# Nanobody edits against archaeal 30S ribosomal protein S9

Target, ribosomal protein S9: MAKKTGKDTISTGKKKTATARASFKEGKGEVRINSHPLEQWGSDYERGIIMEPLQIAQSYISNCDISVNVIGGGRMGQAVATRTAIARGIYKWSKNNEKLRQAFLEYDNKLLAGDSRLKEACKPGRSKARARRQKSYR

Starting nanobody (both chains are numbered sequentially, with no antibody scheme): QVQLQESGGGLVQAGGSLRLSCVASGRTVSNDTMVWFRQAPGKERKFVAAILLKIRFYAESVKGRFTISRDNAKNTVHLQMNSLKPEDTAVYYCHSIYILEKEEYWGKGTQVTVSS

Backbone model:
């Protein structure tokens, strides 16, 4: 049975003059940016930025292929714009799942808003996102 | 709860190859970030390679020589290590991370020794 997943899941992100448009379709968990696999795009640091929403949301996108077209700006701006497009698109793909939204916000409240404060992406190993959650004020 | 069991370590001459395996039990780890770390005697544990969905990451020191892969049907992650050097000698640990559920687990490690 063919499923129609068509145009329903498209998202955008911007950083300065960089603009990213992400499209989502049923697939096998591939991520491409300007037709290149993510592992071949940019520097390790830039890929780490883009990895942030992917690592948080793996269970929602394992059957999803993500294609991003990004233009304008510099490489860092493109990485941030792409991260925002991906985070927003995953949220839509999940049918606005509240658990996923809370997980994105808990990690970095700017992931969905397009603001570019960068933390090193959670390194495979130990996630700093959990440590950040433990901060509290009276 | 996840248990991780590494295997495939051993003694090999420089230039040789080894294939490490990490079998997970307790639940499926197909949606986890799976990572290999290594720890040489007297040194800090260091990142080697990771797999996130179909996306693979490598430490600079192993790029082109090591390949991480995942077999979801067997709940297993592999590390193919080629062109081994004495500097690769370490205990290799498997690590799983599932951020959404705030879970992470470590294996007990497997020794890799590369002689010249």
């Amino acid at each position: 049975m063919a499923k129609k997943t068509g145009k329903d899941t498209i998202s955008t992100g911007k950083k300065k003059t960089a603009t990213a448009r992400a499209s989502f379709k049923e697939g096998k968990g591939e991520v491409r940016i300007n037709s290149h696999p993510l592992e071949q795009w940019g520097s390790d640091y830039e890929r780490g930025i883009i990895m942030e929403p992917l690592q948080i949301a793996q269970s929602y996108i394992s059957n999803c292929d993500i294609s991003v077209n990004v233009i304008g700006g510099g490489r860092m701006g493109q990485a941030v714009a792409t991260r925002t497009a991906i985070a927003r698109g995953i949220y839509k793909w999940s049918k606005n799942n509240e658990k996923l939204r809370q997980a994105f916000l808990e990690y970095d409240n700017k992931l969905l808003a397009g603001d570019s404060r960068l933390k090193e992406a959670c390194k495979p190993g130990r996630s700093k996102a959990r440590a950040r959650r433990q901060k509290s004020y009276r | 709860q996840v248990q991780l069991q590494e295997s495939g370590g051993g003694l090999v001459q420089a230039g040789g190859s080894l294939r490490l395996s990490c079998v997970a039990s307790g639940r499926t780890v197909s949606n986890d970030t799976m990572v290999w770390f290594r720890q040489a005697p007297g040194k800090e544990r260091k990142f080697v390679a990771a797999i996130l969905l179909k996306i693979r990451f490598y430490a600079e020191s192993v790029k082109g020589r090591f390949t991480i892969s995942r077999d979801n049907a067997k709940n297993t992650v592999h590390l193919q290590m080629n062109s081994l050097k004495p500097e690769d000698t370490a205990v290799y640990y498997c690590h799983s991370i599932y951020i959404l559920e705030k879970e992470e687990y470590w294996g007990k490690g497997t020794q890799v020794t590369v002689s010249s």

Every structure and change in binding described here comes from computation, not measurement.

## T33E and Y98G

With T33E and Y98G, predicted binding drops sharply. In the parent, CDR1's Thr33 hydrogen-bonds to the target's helical Gln55 and Gln58, and CDR3's Tyr98 to its Ser59. The variant has no reliable pose, so either the added charge or the lost ring could be responsible.

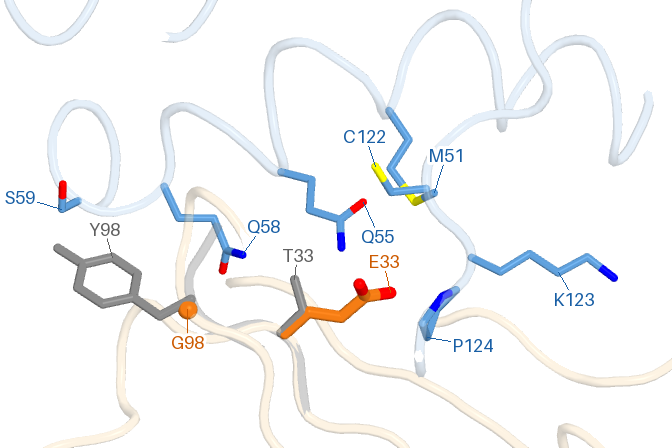
T33E and Y98G overlaid on the parent's pose near target Gln55, Gln58 and Ser59, with old side chains gray, new ones orange and target residues blue. The close-ups each come from a single predicted structure, whose polar contacts are dashed; the text counts only contacts that most of the models share.

## L53P

All told, the L53P variant is predicted to bind far more weakly. Leu53 in CDR2 lies against the target's Gln58, Ile61 and Ser62, and its backbone hydrogen-bonds to Gln58. Proline restricts the backbone and reaches less far, which may explain why no convincing complex emerges.

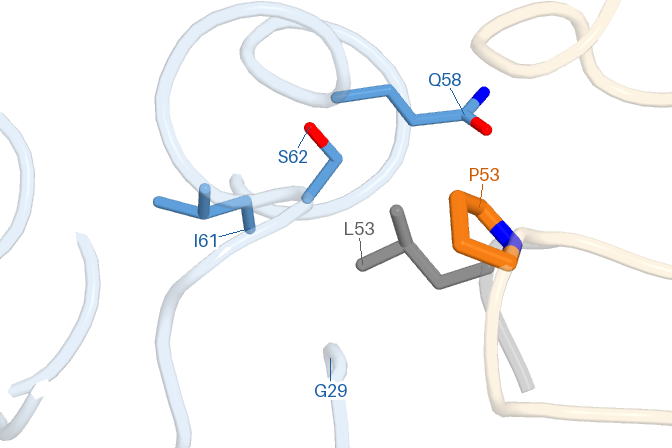
L53P overlaid on the parent's pose beside target Gln58, Ile61 and Ser62.

## N31Y and T33S

If N31Y and T33S are made, the nanobody is expected to bind worse. CDR1's Asn31 rests on the target's Gln58 and Ser59; tyrosine touches Ser59 and Ser62 and makes a backbone hydrogen bond to Gln58. Ser33 keeps the bond to target Gln55 but loses Gln58, perhaps because threonine's methyl helps orient the hydroxyl.

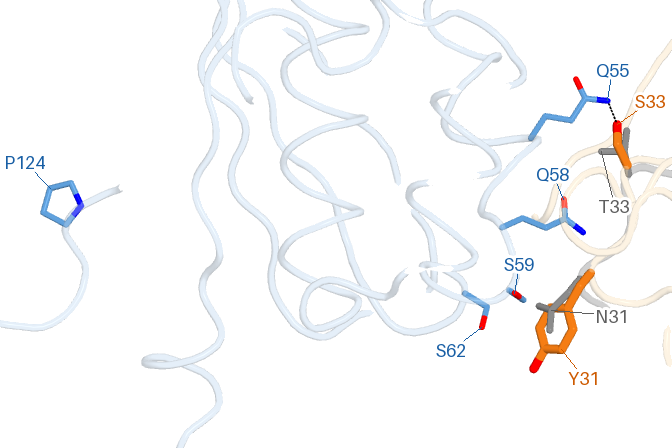
N31Y and T33S near target Gln55, Gln58, Ser59 and Ser62.

## N31K and E104Y

Consider N31K with E104Y: computed affinity falls below the parent's. Lys31 gains a backbone hydrogen bond to target Gln58, while CDR3 position 104 makes no lasting contact either way. The pose shifts, and the binder's Thr33, Leu53 and Lys102 each lose a polar interaction, plausibly outweighing that gain.

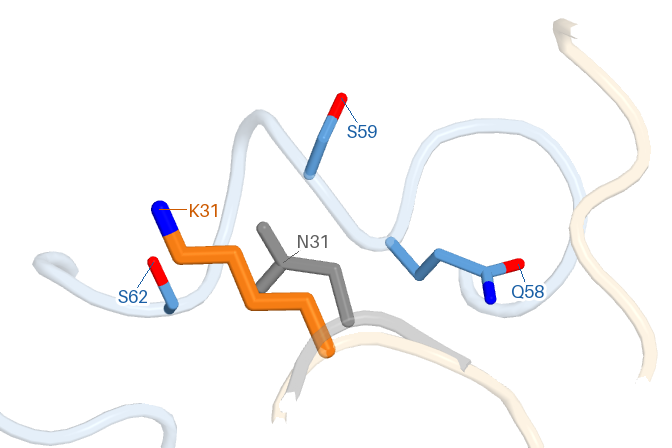
N31K beside target Gln58, Ser59 and Ser62.

## L100T

Think of L100T as a large downgrade to predicted binding. Leu100 in CDR3 nestles against the target's Tyr60 and Lys99, and with threonine the complex cannot be placed confidently. A short polar side chain probably covers the ring and the lysine's hydrocarbon stem poorly.

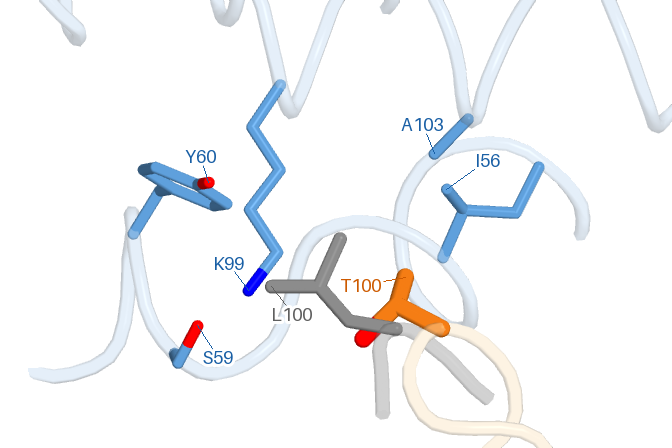
L100T near target Tyr60 and Lys99.

## K102N

Introduced into the parent, K102N loosens modelled binding. CDR3's Lys102 forms a salt bridge with the target's Glu106, whereas the shorter, neutral asparagine only grazes target Arg133. The lost charge pair is the likely cost.

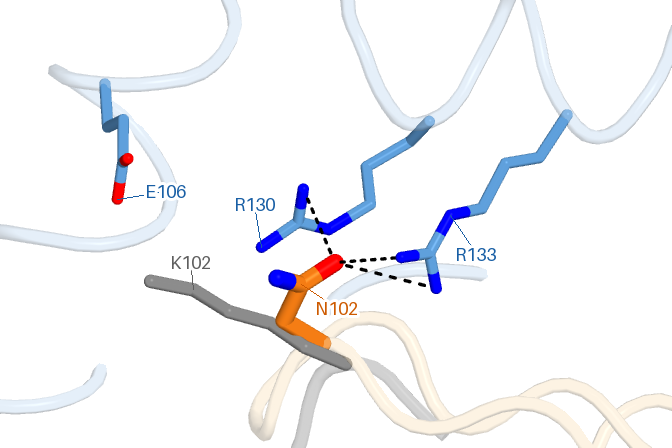
K102N with target Glu106 and Arg133.

## L52T and F57I

With L52T and F57I, both in CDR2, predicted binding rises, making this the new parent. Thr52 keeps leucine's contacts with target Met51, Gln55 and Gln58 but gives up Leu54. Ile57 touches Met51 as phenylalanine did, and the binder's Thr33 loses its bond to Gln55. These contacts do not explain the gain.

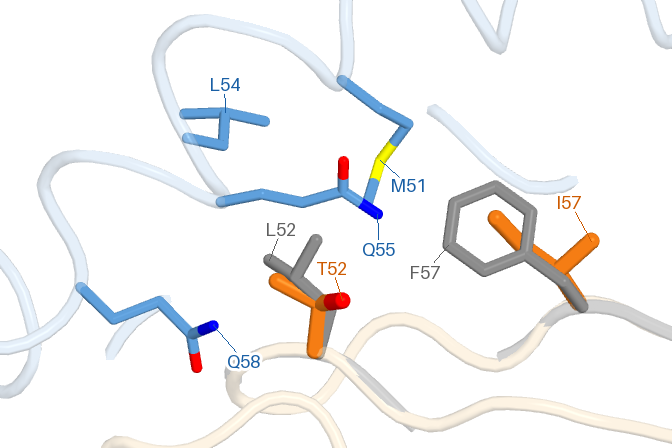
L52T and F57I around target Met51, Leu54, Gln55 and Gln58.

## T52F and I97D

Overall, the variant with T52F and I97D is predicted to bind more strongly, and it becomes the parent. Phe52 meets the same target residues as threonine, Met51, Gln55 and Gln58, though its ring may cover them more fully. CDR3 position 97 has no stable contact before or after. The gain, which cannot be assigned to either edit, comes despite losses that include Leu53's backbone bond and a salt bridge from binder Arg56 to target Glu39.

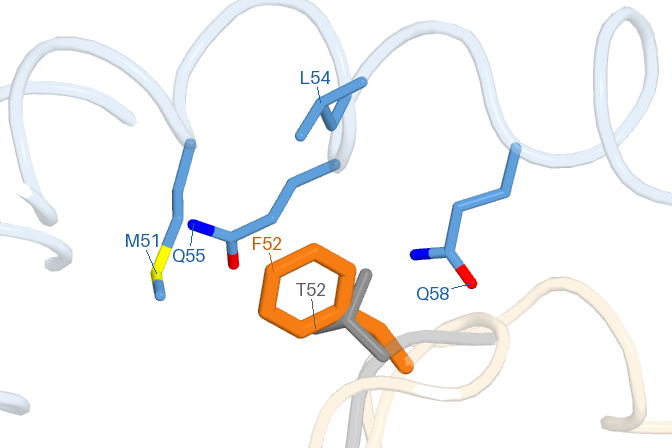
T52F near target Met51, Gln55 and Gln58, with the old binder overlaid on the new pose.

## I99W

If I99W is made, the nanobody is expected to bind better, so the edit is carried forward. Ile99 in CDR3 lies against the target's Gln55 and Ile56. Tryptophan keeps both, reaches target Tyr107 and hydrogen-bonds to Gln55. A broad ring carrying a hydrogen-bond donor seems well suited to this partly polar patch.

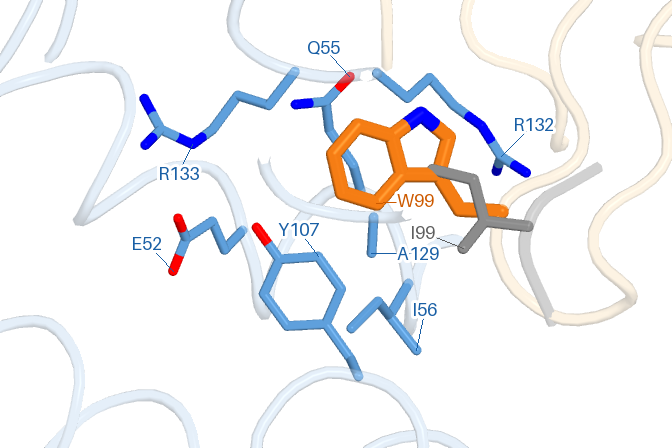
I99W among target Gln55, Ile56 and Tyr107.

## F52L and K102G

Consider F52L with K102G: predicted affinity is lower than the parent's. Leu52 holds target Met51 and Gln55 but not Gln58, and Gly102 forfeits the salt bridge to target Glu106. Since K102N alone was unfavorable, the missing lysine could account for the decline without any cost from leucine.

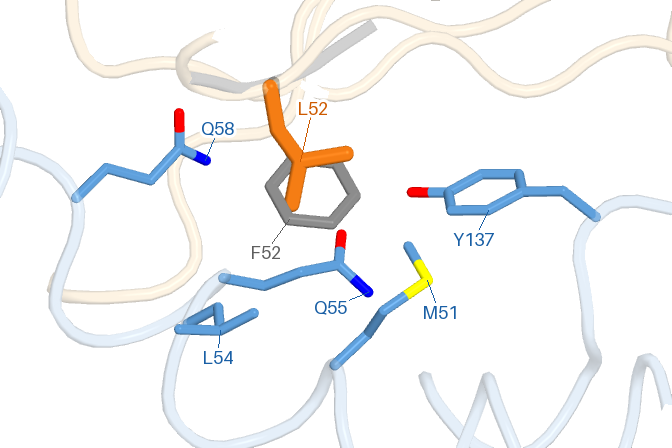
F52L near target Met51, Gln55 and Gln58.

## N31V and F52I

N31V with F52I amounts to a major downgrade in modelled binding. The binder's Val31 loses asparagine's contacts with target Gln58 and Ser59, and Ile52 also loses Gln58. The pose moves, breaking Thr33's bond to target Gln55 and pulling the binder's Leu53 off Gln58. Loosened packing around that glutamine may be the problem.

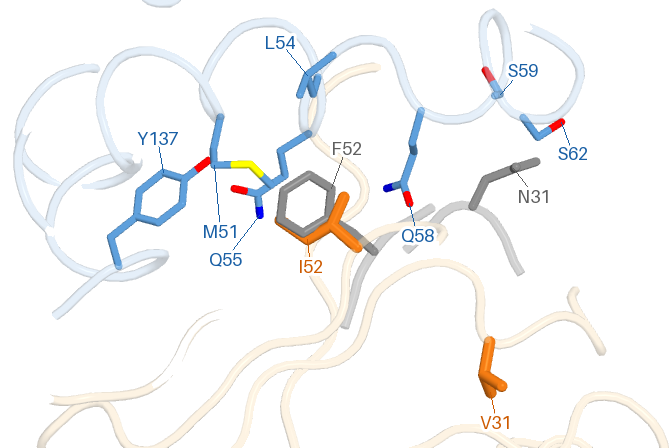
N31V and F52I near target Met51, Gln55, Gln58 and Ser59.

## F52I and R56E

Built into the parent, F52I and R56E greatly loosen predicted binding. Here Ile52 retains all of phenylalanine's partners, and Leu53 regains its backbone bond, although binder Ala50 leaves target Tyr137. CDR2 position 56 only brushes target Glu39 with either side chain. Repulsion between the glutamates or poorer coverage by isoleucine might contribute, but the contacts leave so large a drop unexplained.

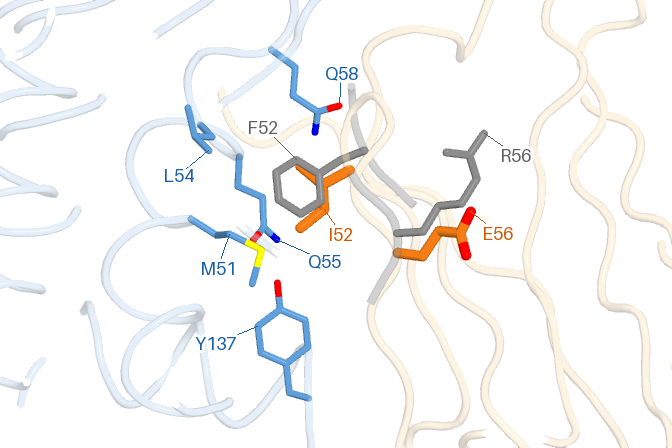
F52I, from the variant with R56E, near target Met51, Gln55 and Gln58.

## T33Q and A50M

With T33Q and A50M, computed binding drops steeply. Gln33 bonds to target Gln55 but no longer to Gln58. CDR2's Ala50 sits against target Tyr137, which methionine only skims. Some contacts form elsewhere, but the binder's Leu53, Ile55 and Trp99 each lose packing, suggesting that the longer side chains disturb the fit.

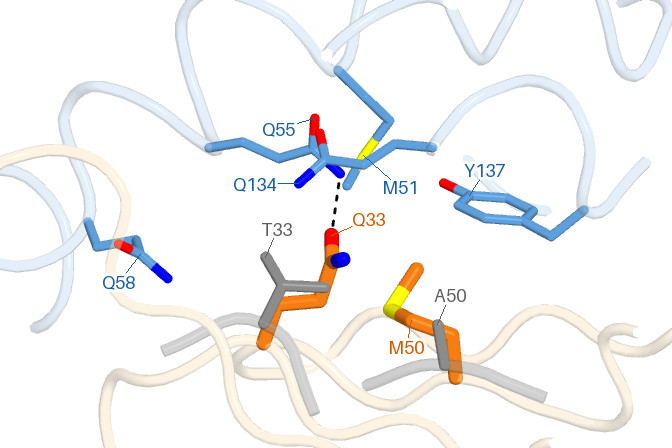
T33Q and A50M near target Gln55, Gln58 and Tyr137.

## D97E

On balance, the D97E variant is predicted to bind about as well as the parent, which is retained. In this parent's model, Asp97 forms a salt bridge with target Arg132; glutamate loses it and just grazes target Gln55. That bridge therefore appears to contribute little.

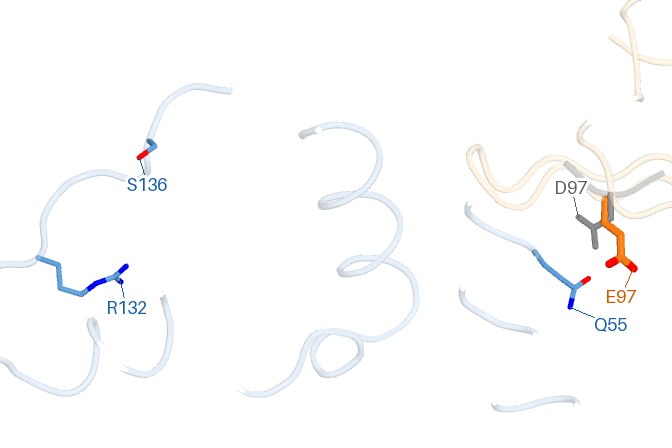
D97E with target Gln55 and Arg132.

## I57F and W99I

If I57F and W99I are made, binding is expected to be much worse. Both restore starting residues. Position 57 still touches target Met51, while Ile99 loses the Gln55 hydrogen bond and trades target Tyr107 for Arg133. This agrees with tryptophan's earlier benefit, though Phe57 may share the blame.

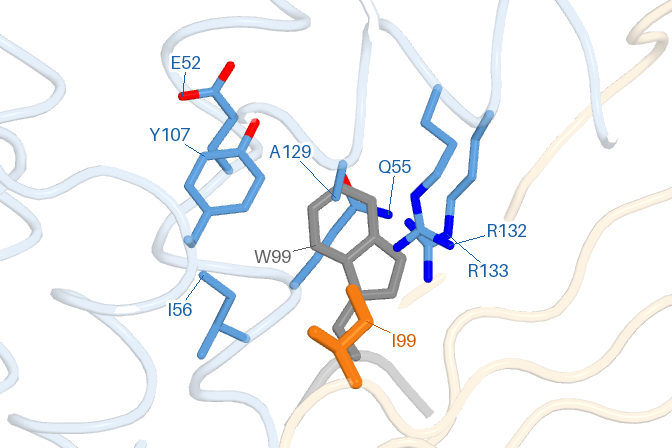
W99I among target Gln55, Ile56, Tyr107 and Arg133.

## The final design

The best design carries L52F, F57I, I97D and I99W. It is predicted to bind far better than the starting nanobody, with a confidently modelled interface.

Final sequence: QVQLQESGGGLVQAGGSLRLSCVASGRTVSNDTMVWFRQAPGKERKFVAAIFLKIRIYAESVKGRFTISRDNAKNTVHLQMNSLKPEDTAVYYCHSDYWLEKEEYWGKGTQVTVSS

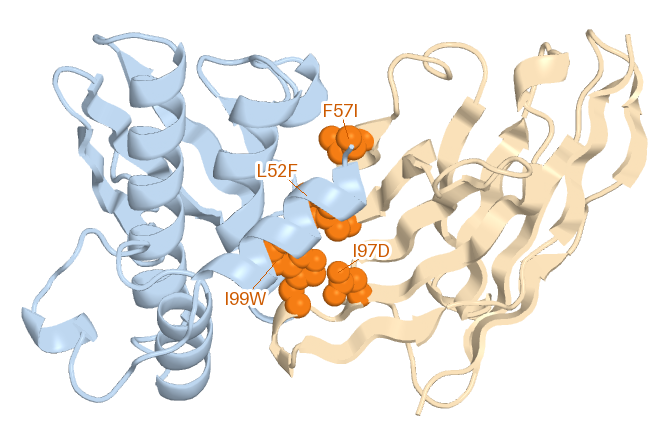
The final complex, with the target pale blue, the binder pale orange and side chains that differ from the start as orange spheres.

## What this target wants

The predictions favor a binder that covers the target helix bearing Met51, Gln55 and Gln58. Single edits give the clearest support for four binder positions: tryptophan at 99 against target Gln55, Ile56 and Tyr107; leucine at 53 against Gln58 and Ile61; leucine at 100 against Tyr60 and Lys99; and lysine at 102 opposite Glu106. Position 97 accepts either acidic residue.

Paired edits point, less certainly, to phenylalanine at 52 and isoleucine at 57 over target Met51, the small polar Asn31 and Thr33 along the helix, and a compact Ala50 against target Tyr137.

The models argue against proline at 53, a short polar residue at 100 and loss of the charge at 102. Isoleucine at 52 and longer side chains at 33 or 50 also warrant caution, though they appear only alongside other edits.